Biochemist: The target is bacterial small ribosomal subunit protein bS16: MERIRLQRFGRCHQPFYAIVVANKKSKRDGKCIERLGYYNPFAAGSEKTINLNIERYQYWFEKGAQPSDKAKYLFKLAKKTLRTENESQ

The starting design is a 94-residue minibinder: SEEEEREEIVDLIFFLRVILDDEIEFEDEEEFQYDLNMLKLSMRRFMRNNPNAARRLLRALIEELEEEEDEDKRETIEEVIEFVEDFIRRRAHQ

Here is the predicted structure of the unmutated complex.
Amino acid sequence: MERIRLQRFGRCHQPFYAIVVANKKSKRDGKCIERLGYYNPFAAGSEKTINLNIERYQYWFEKGAQPSDKAKYLFKLAKKTLRTENESQ
Amino acid sequence: SEEEEREEIVDLIFFLRVILDDEIEFEDEEEFQYDLNMLKLSMRRFMRNNPNAARRLLRALIEELEEEEDEDKRETIEEVIEFVEDFIRRRAHQ
Repeated sequence: MERIRLQRFGRCHQPFYAIVVANKKSKRDGKCIERLGYYNPFAAGSEKTINLNIERYQYWFEKGAQPSDKAKYLFKLAKKTLRTENESQ
Repeated sequence: SEEEEREEIVDLIFFLRVILDDEIEFEDEEEFQYDLNMLKLSMRRFMRNNPNAARRLLRALIEELEEEEDEDKRETIEEVIEFVEDFIRRRAHQ
């Protein structure tokens, strides 16, 4: 059974959370099925706090992947941010 | 603005929830403590930039504590609360 969840990524002194599709049994250092994006709570300068491929998230959700509460929140946030950018252009 | 302050508080609380999430596997205690310290520093920066919102941040943390049943997670939230309370207390004396 696949899940859409966050996974602590990067080095100890560089907090970075990948948003991934993974088998529920997979460990942190195991291979994920697909990386959908990231959440960087300490983004600075030109860095984005969130980057998420909305279409791939929806594809996996429709195939039955179970998103965590954190993934659901970030999905909503990413959609809000993308909509704002499109309206500005 | 007040709306931006409230949204920033929500973002800080969300990060706290990510750090405390059982699904998030940290390599070791040092990695966990590093992320927790980064959260504390972000909260301090927020309070320095938004002094009138510090008590609102504290209130949100107390609500998180009230909802949390896991003793280890509660201890972490209490540590963060103490950090914020110390900032507010020091500011009141200056």

Where do they meet?

Structural biologist: All structures and binding effects here are computed, not measured. The binder's first helix lies against a largely hydrophobic target surface including L6, Y17, Y39, F42 and Y73. Its following loop and second helix bring acidic side chains to target R3, R8, R28 and K70.

Biochemist: Should swapping the binder's F to M at position 14 and F to L at 26 be avoided?

Structural biologist: Yes, predicted binding drops sharply. In the parent sequence, F14 in helix 1 nestles among target Y39, K70, Y73 and L74, while the binder's loop residue F26 rests on target R8. Without both rings, no reliable complex emerges.

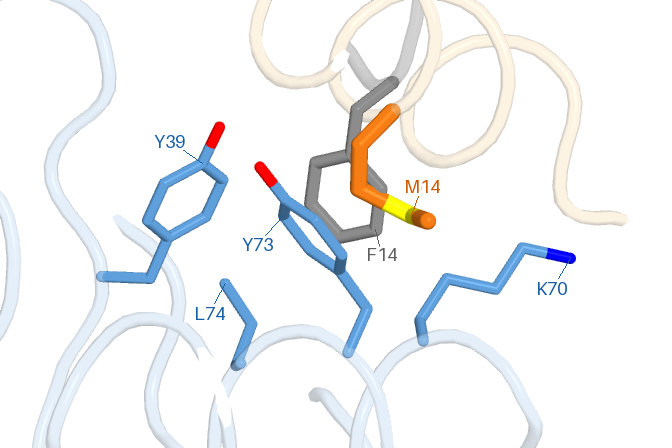
F to M at 14 beside target Y39, K70, Y73 and L74, with the old side chain gray, the new orange and the target blue. Throughout, dashed lines are the polar contacts of just the one model drawn; some don't hold up in repeat predictions, and the text doesn't count them.

Biochemist: Would V to R at position 10, F to S at 15, R to W at 17 and D to E at 35 hurt the binder's grip?

Structural biologist: Yes, severely, by prediction, leaving its placement uncertain. Serine probably cannot replace binder F15's packing against target Y17, P41 and F42. In helix 2, lengthening D35 may also disturb its salt bridge to target R8 and hydrogen bond to target Y17.

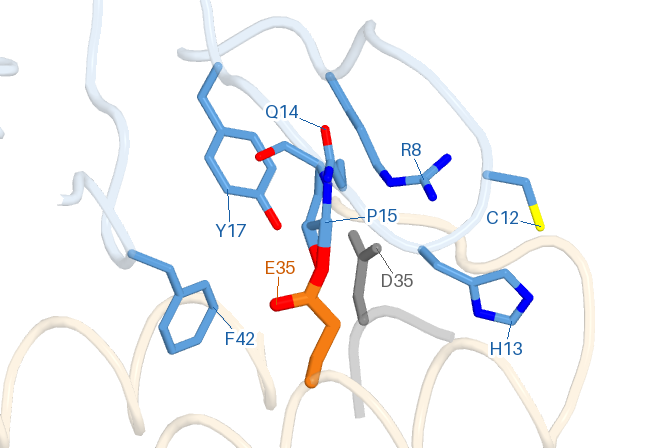
D to E at 35 near target R8, P15 and Y17.

Biochemist: How does R to K at position 17, F to Y at 26, E to I at 31 and Y to K at 34 rank against the parent sequence?

Structural biologist: Below it in predicted binding. Isoleucine forfeits binder E31's salt bridges to target R8 and R28, and lysine loses binder Y34's packing on target C12, H13 and P15. A new hydrogen bond from binder Y26 to target Y17 apparently cannot compensate.

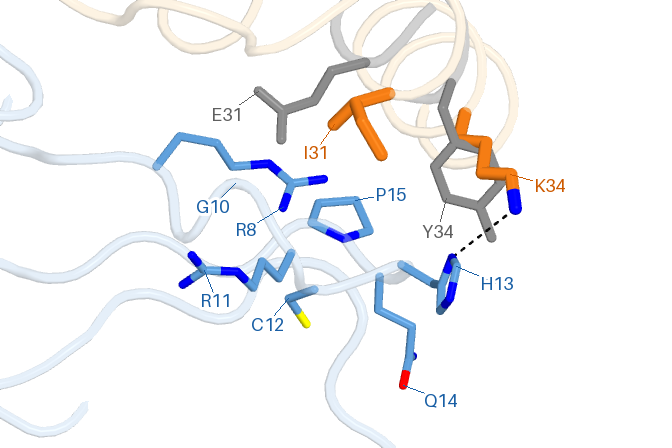
E to I at 31 and Y to K at 34 near target R8, C12 and H13.

Biochemist: Would D to I at position 11, F to E at 14, E to W at 25 and L to Y at 39 outcompete the parent sequence?

Structural biologist: No, it is expected to lose badly, with no dependable binding mode. Putting a charge into binder F14's hydrophobic seat is a likely cost. Binder E25, which hydrogen-bonds with target R28, is also replaced.

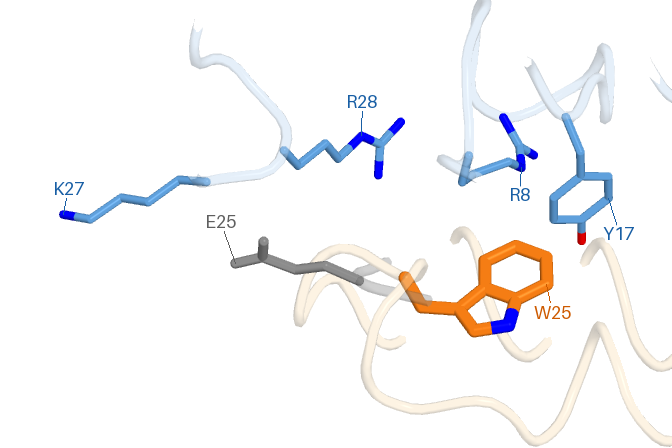
E to W at 25, laid onto the parent's pose, near target K27 and R28.

Biochemist: Should I avoid I to Y at position 19, E to K at 23, E to W at 27 and D to L at 35?

Structural biologist: Yes, computed binding falls steeply and the docking becomes unclear. The swaps remove the acids pairing binder E23 with target R3 and binder D35 with target R8, which probably suits this basic surface poorly.

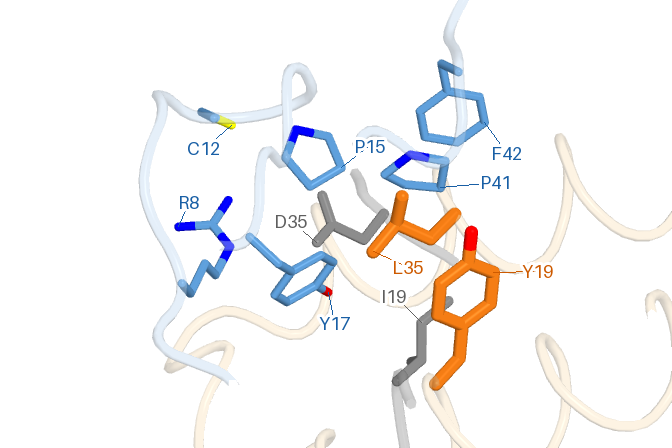
D to L at 35 and I to Y at 19 near target R8 and Y17.

Biochemist: Would F to N at position 14 with D to T at 35 weaken the grip?

Structural biologist: Yes, greatly, in a prediction that yields no settled arrangement. Small, polar asparagine seems a poor substitute for binder F14's ring, and threonine cannot form the salt bridge to target R8.

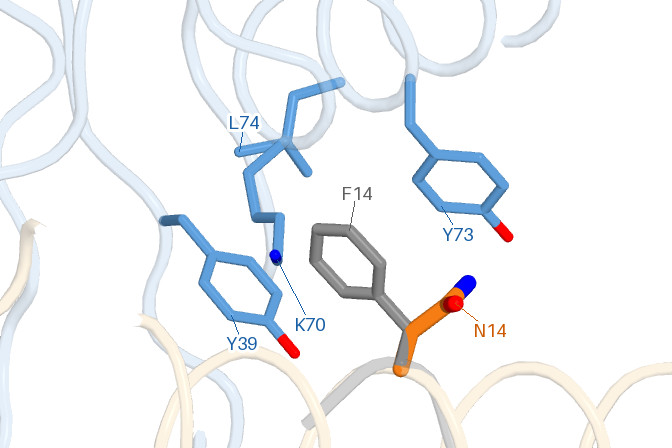
F to N at 14, laid onto the parent's pose, among target Y39, K70, Y73 and L74.

Biochemist: Where does F to M at position 14, I to L at 24, E to A at 27 and E to F at 31 rank?

Structural biologist: Far below the parent sequence in predicted binding, without a trustworthy pose. Binder F14's ring and E31's salt bridges disappear together, so I cannot separate out the subtler swap at 24, which faces target L6 and Y17.

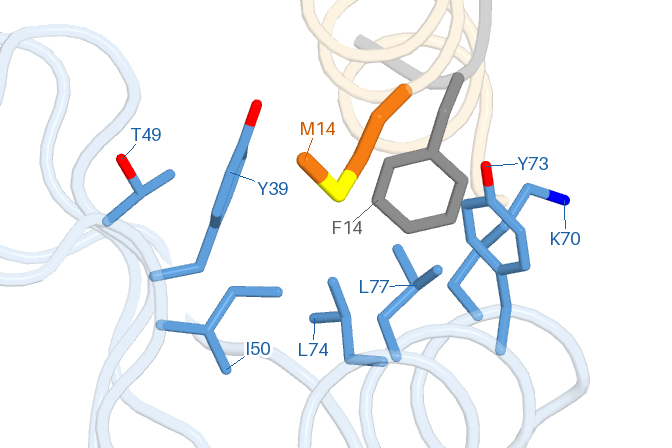
F to M at 14 near target Y39, Y73 and L74.

Biochemist: Would F to W at position 15 with Y to Q at 34 outcompete the parent sequence?

Structural biologist: Yes, the prediction suggests so. Binder W15 keeps target P41 and F42 and trades packing on target Y17 for P15. Binder Q34 touches less than tyrosine did but retains the hydrogen bond to target H13's backbone. The larger indole may cover the prolines better, though neither swap is isolated. This mutant becomes the parent sequence.

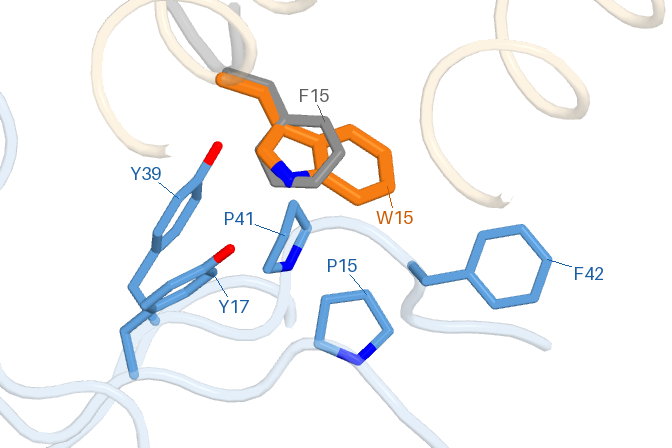
F to W at 15 near target P15, Y17, P41 and F42.

Biochemist: Should W to Y at position 15 with I to T at 19 be avoided?

Structural biologist: Yes, modelled binding plunges, and no convincing complex forms. Tyrosine's hydroxyl may sit poorly where binder W15 meets target P15, P41 and F42. Binder I19 only grazes target Y17, but its replacement could matter too.

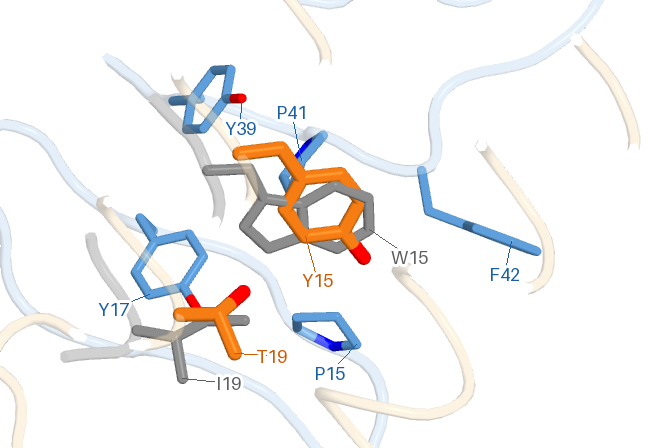
W to Y at 15 and I to T at 19 near target Y17 and F42.

Biochemist: Would F to L at position 14 with E to R at 27 hurt?

Structural biologist: Yes, predicted binding weakens greatly. Binder L14 reaches target L77 but leaves target K70, and binder R27 puts like charge beside target R28. Binder D21's salt bridge to target K70 and binder W15's packing on target P15 also vanish, suggesting a wider shift.

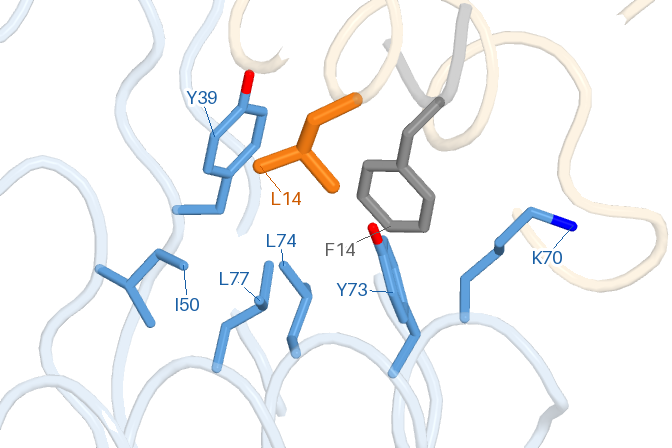
F to L at 14 near target Y39, K70, Y73 and L77.

Biochemist: How should V to F at position 18 with M to W at 38 be ranked?

Structural biologist: Far below the parent sequence, computationally, with its position unresolved. Binder V18 fits against target L6 and Y17, and binder M38 against target P15 and F42. Large rings may overcrowd either spot.

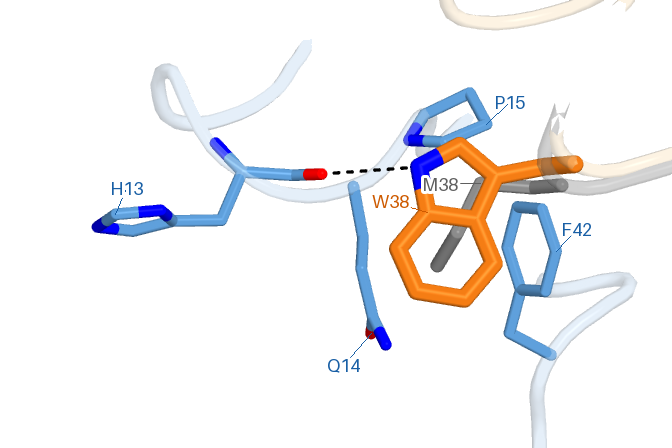
M to W at 38 near target P15 and F42.

Biochemist: Would D to W at position 11 with F to W at 26 beat the parent sequence for the target?

Structural biologist: No, it is predicted to lose heavily and cannot be placed reliably. Binder D11 hydrogen-bonds to target Y73, and binder F26 leans on target R8. Tryptophan may be too bulky at one or both.

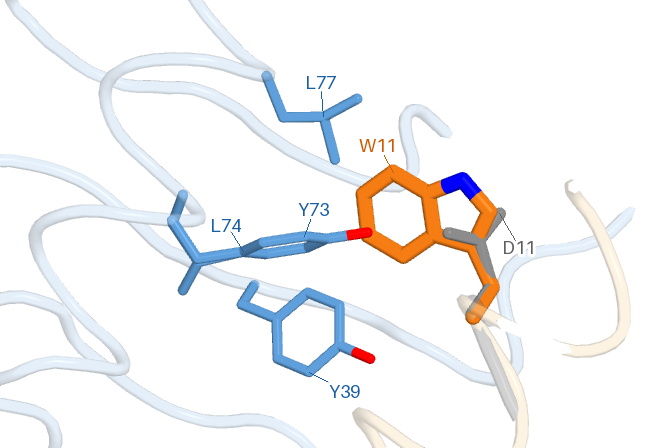
D to W at 11, laid onto the parent's pose, near target Y39 and Y73.

Biochemist: Should I avoid E to D at position 25 with D to Q at 35?

Structural biologist: Yes, expected binding drops sharply, with no clear docking. Shortening binder E25 may spoil its reach to target R28's backbone, while glutamine at 35 lacks the charge that pairs with target R8.

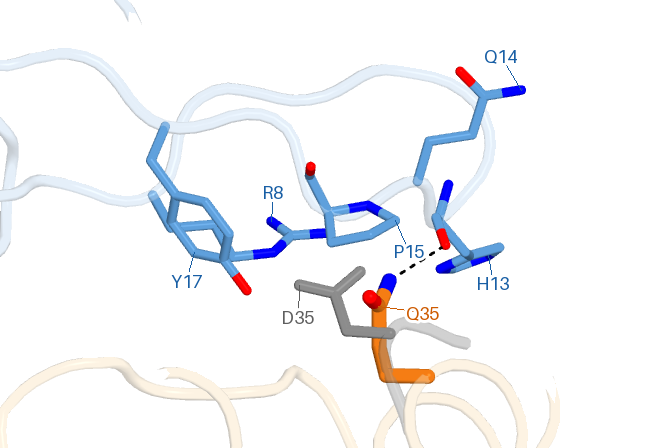
D to Q at 35 near target R8, P15 and Y17.

Biochemist: Would D to Y at position 21 with E to Y at 31 loosen the grip?

Structural biologist: Yes, the predicted loss is large. Binder Y21 still lies against target K70, and binder Y31 touches target C12, but their predecessors' salt bridges to target K70, R8 and R28 are gone. Packing apparently cannot replace charge pairing here.

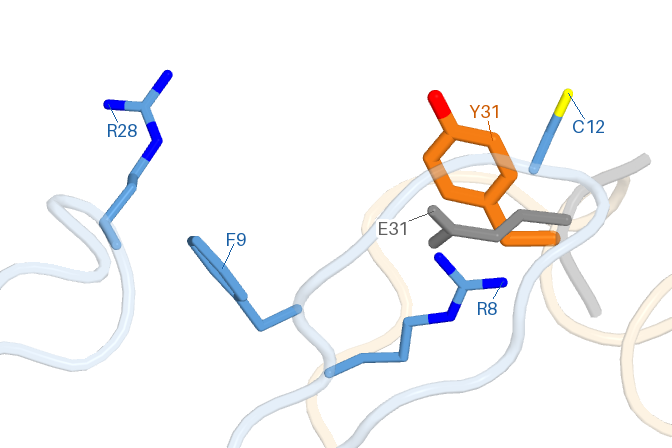
E to Y at 31 near target R8, C12 and R28.

Biochemist: How does E to R at position 3, V to A at 10, D to G at 11 and I to M at 24 rank?

Structural biologist: Above the parent sequence in predicted binding. In the binder's loop, M24 keeps target L6 and Y17 and adds target R8. Binder G11 gives up the hydrogen bond to target Y73, while binder W15 gains one to target Y17. Binder A10 merely brushes the target, and binder R3 has no lasting contact. Methionine's flexible reach may help, but the credit belongs to the set. All four swaps enter the parent sequence.

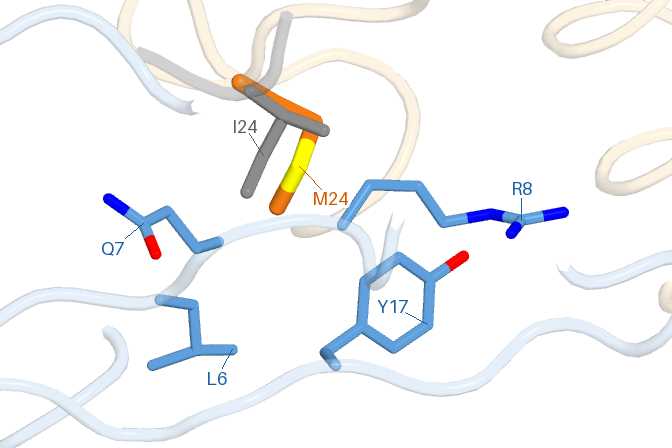
I to M at 24 near target L6, R8 and Y17.

Biochemist: Would E to A at positions 30 and 75 outcompete the parent sequence?

Structural biologist: Plausibly not; they look evenly matched in the predictions. These positions, in binder helices 2 and 4, make no persistent target contact before or after. The parent sequence stays.

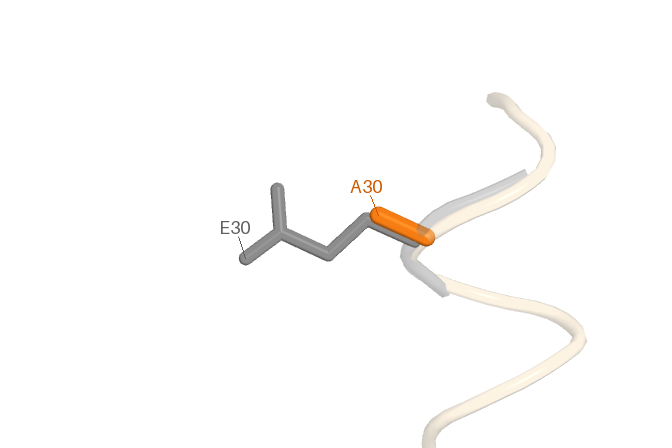
E to A at 30, with no target residue close enough to draw.

Biochemist: Should D to M at position 21, E to L at 27, E to D at 31 and Q to N at 34 be avoided?

Structural biologist: Yes, predicted binding falls a long way. Binder positions 21, 27 and 31 lose salt bridges to target K70, R11 and R28 respectively, although binder D31 still pairs with target R8. Binder M24, E25 and F26 also shed contacts, suggesting a loosened loop.

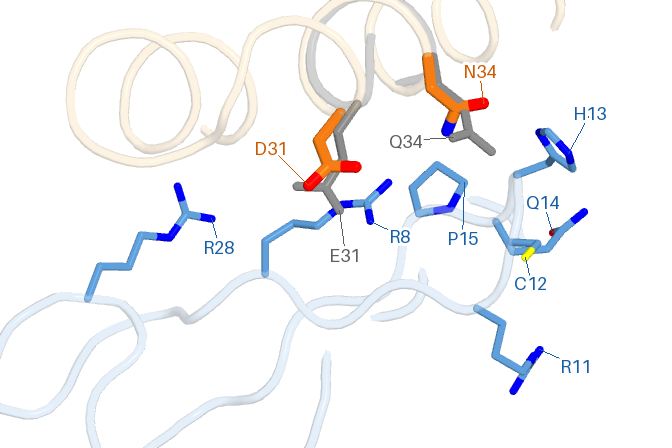
E to D at 31 and Q to N at 34 near target R8, H13 and R28.

Biochemist: Which design comes out best overall?

Structural biologist: The one carrying R3, A10, G11, W15, M24 and Q34. Its modelled interface is confident, and it ranks far above the start in predicted binding: SEREEREEIAGLIFWLRVILDDEMEFEDEEEFQQDLNMLKLSMRRFMRNNPNAARRLLRALIEELEEEEDEDKRETIEEVIEFVEDFIRRRAHQ

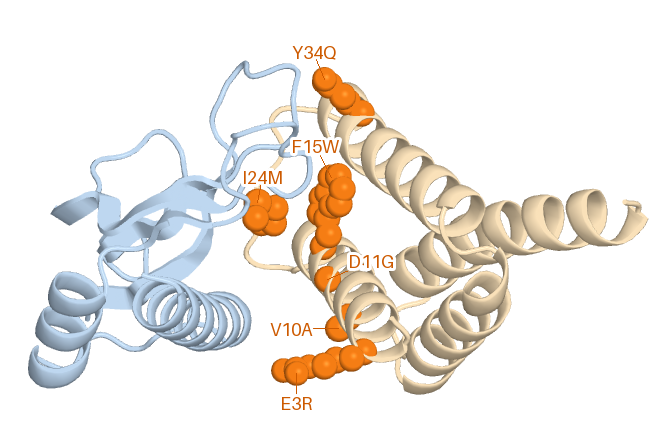
The whole final complex, with the target pale blue, the binder pale orange and side chains that differ from the start as orange spheres.

Biochemist: What does this target want from a binder?

Structural biologist: The predictions favor a fitted hydrophobic face bordered by acids. On helix 1, that means phenylalanine at 14 against target Y39, K70, Y73 and L74, tryptophan at 15 over target P15, P41 and F42, and compact valine at 18. Methionine at 24 and phenylalanine at 26 cover target R8, and methionine at 38 meets target P15 and F42.

The favored acids are aspartate at binder position 21 for target K70, glutamates at 23, 25 and 27 for target R3, R28 and R11 respectively, glutamate at 31 for target R8 and R28, and aspartate at 35 for target R8 and Y17.

Every mutant replacing binder F14, E31 or D35 fares worse, even with similar side chains, though always alongside other swaps. With the same caveat, the predictions argue against positive charges facing the target's arginines and against extra bulk at binder positions 18, 26 and 38.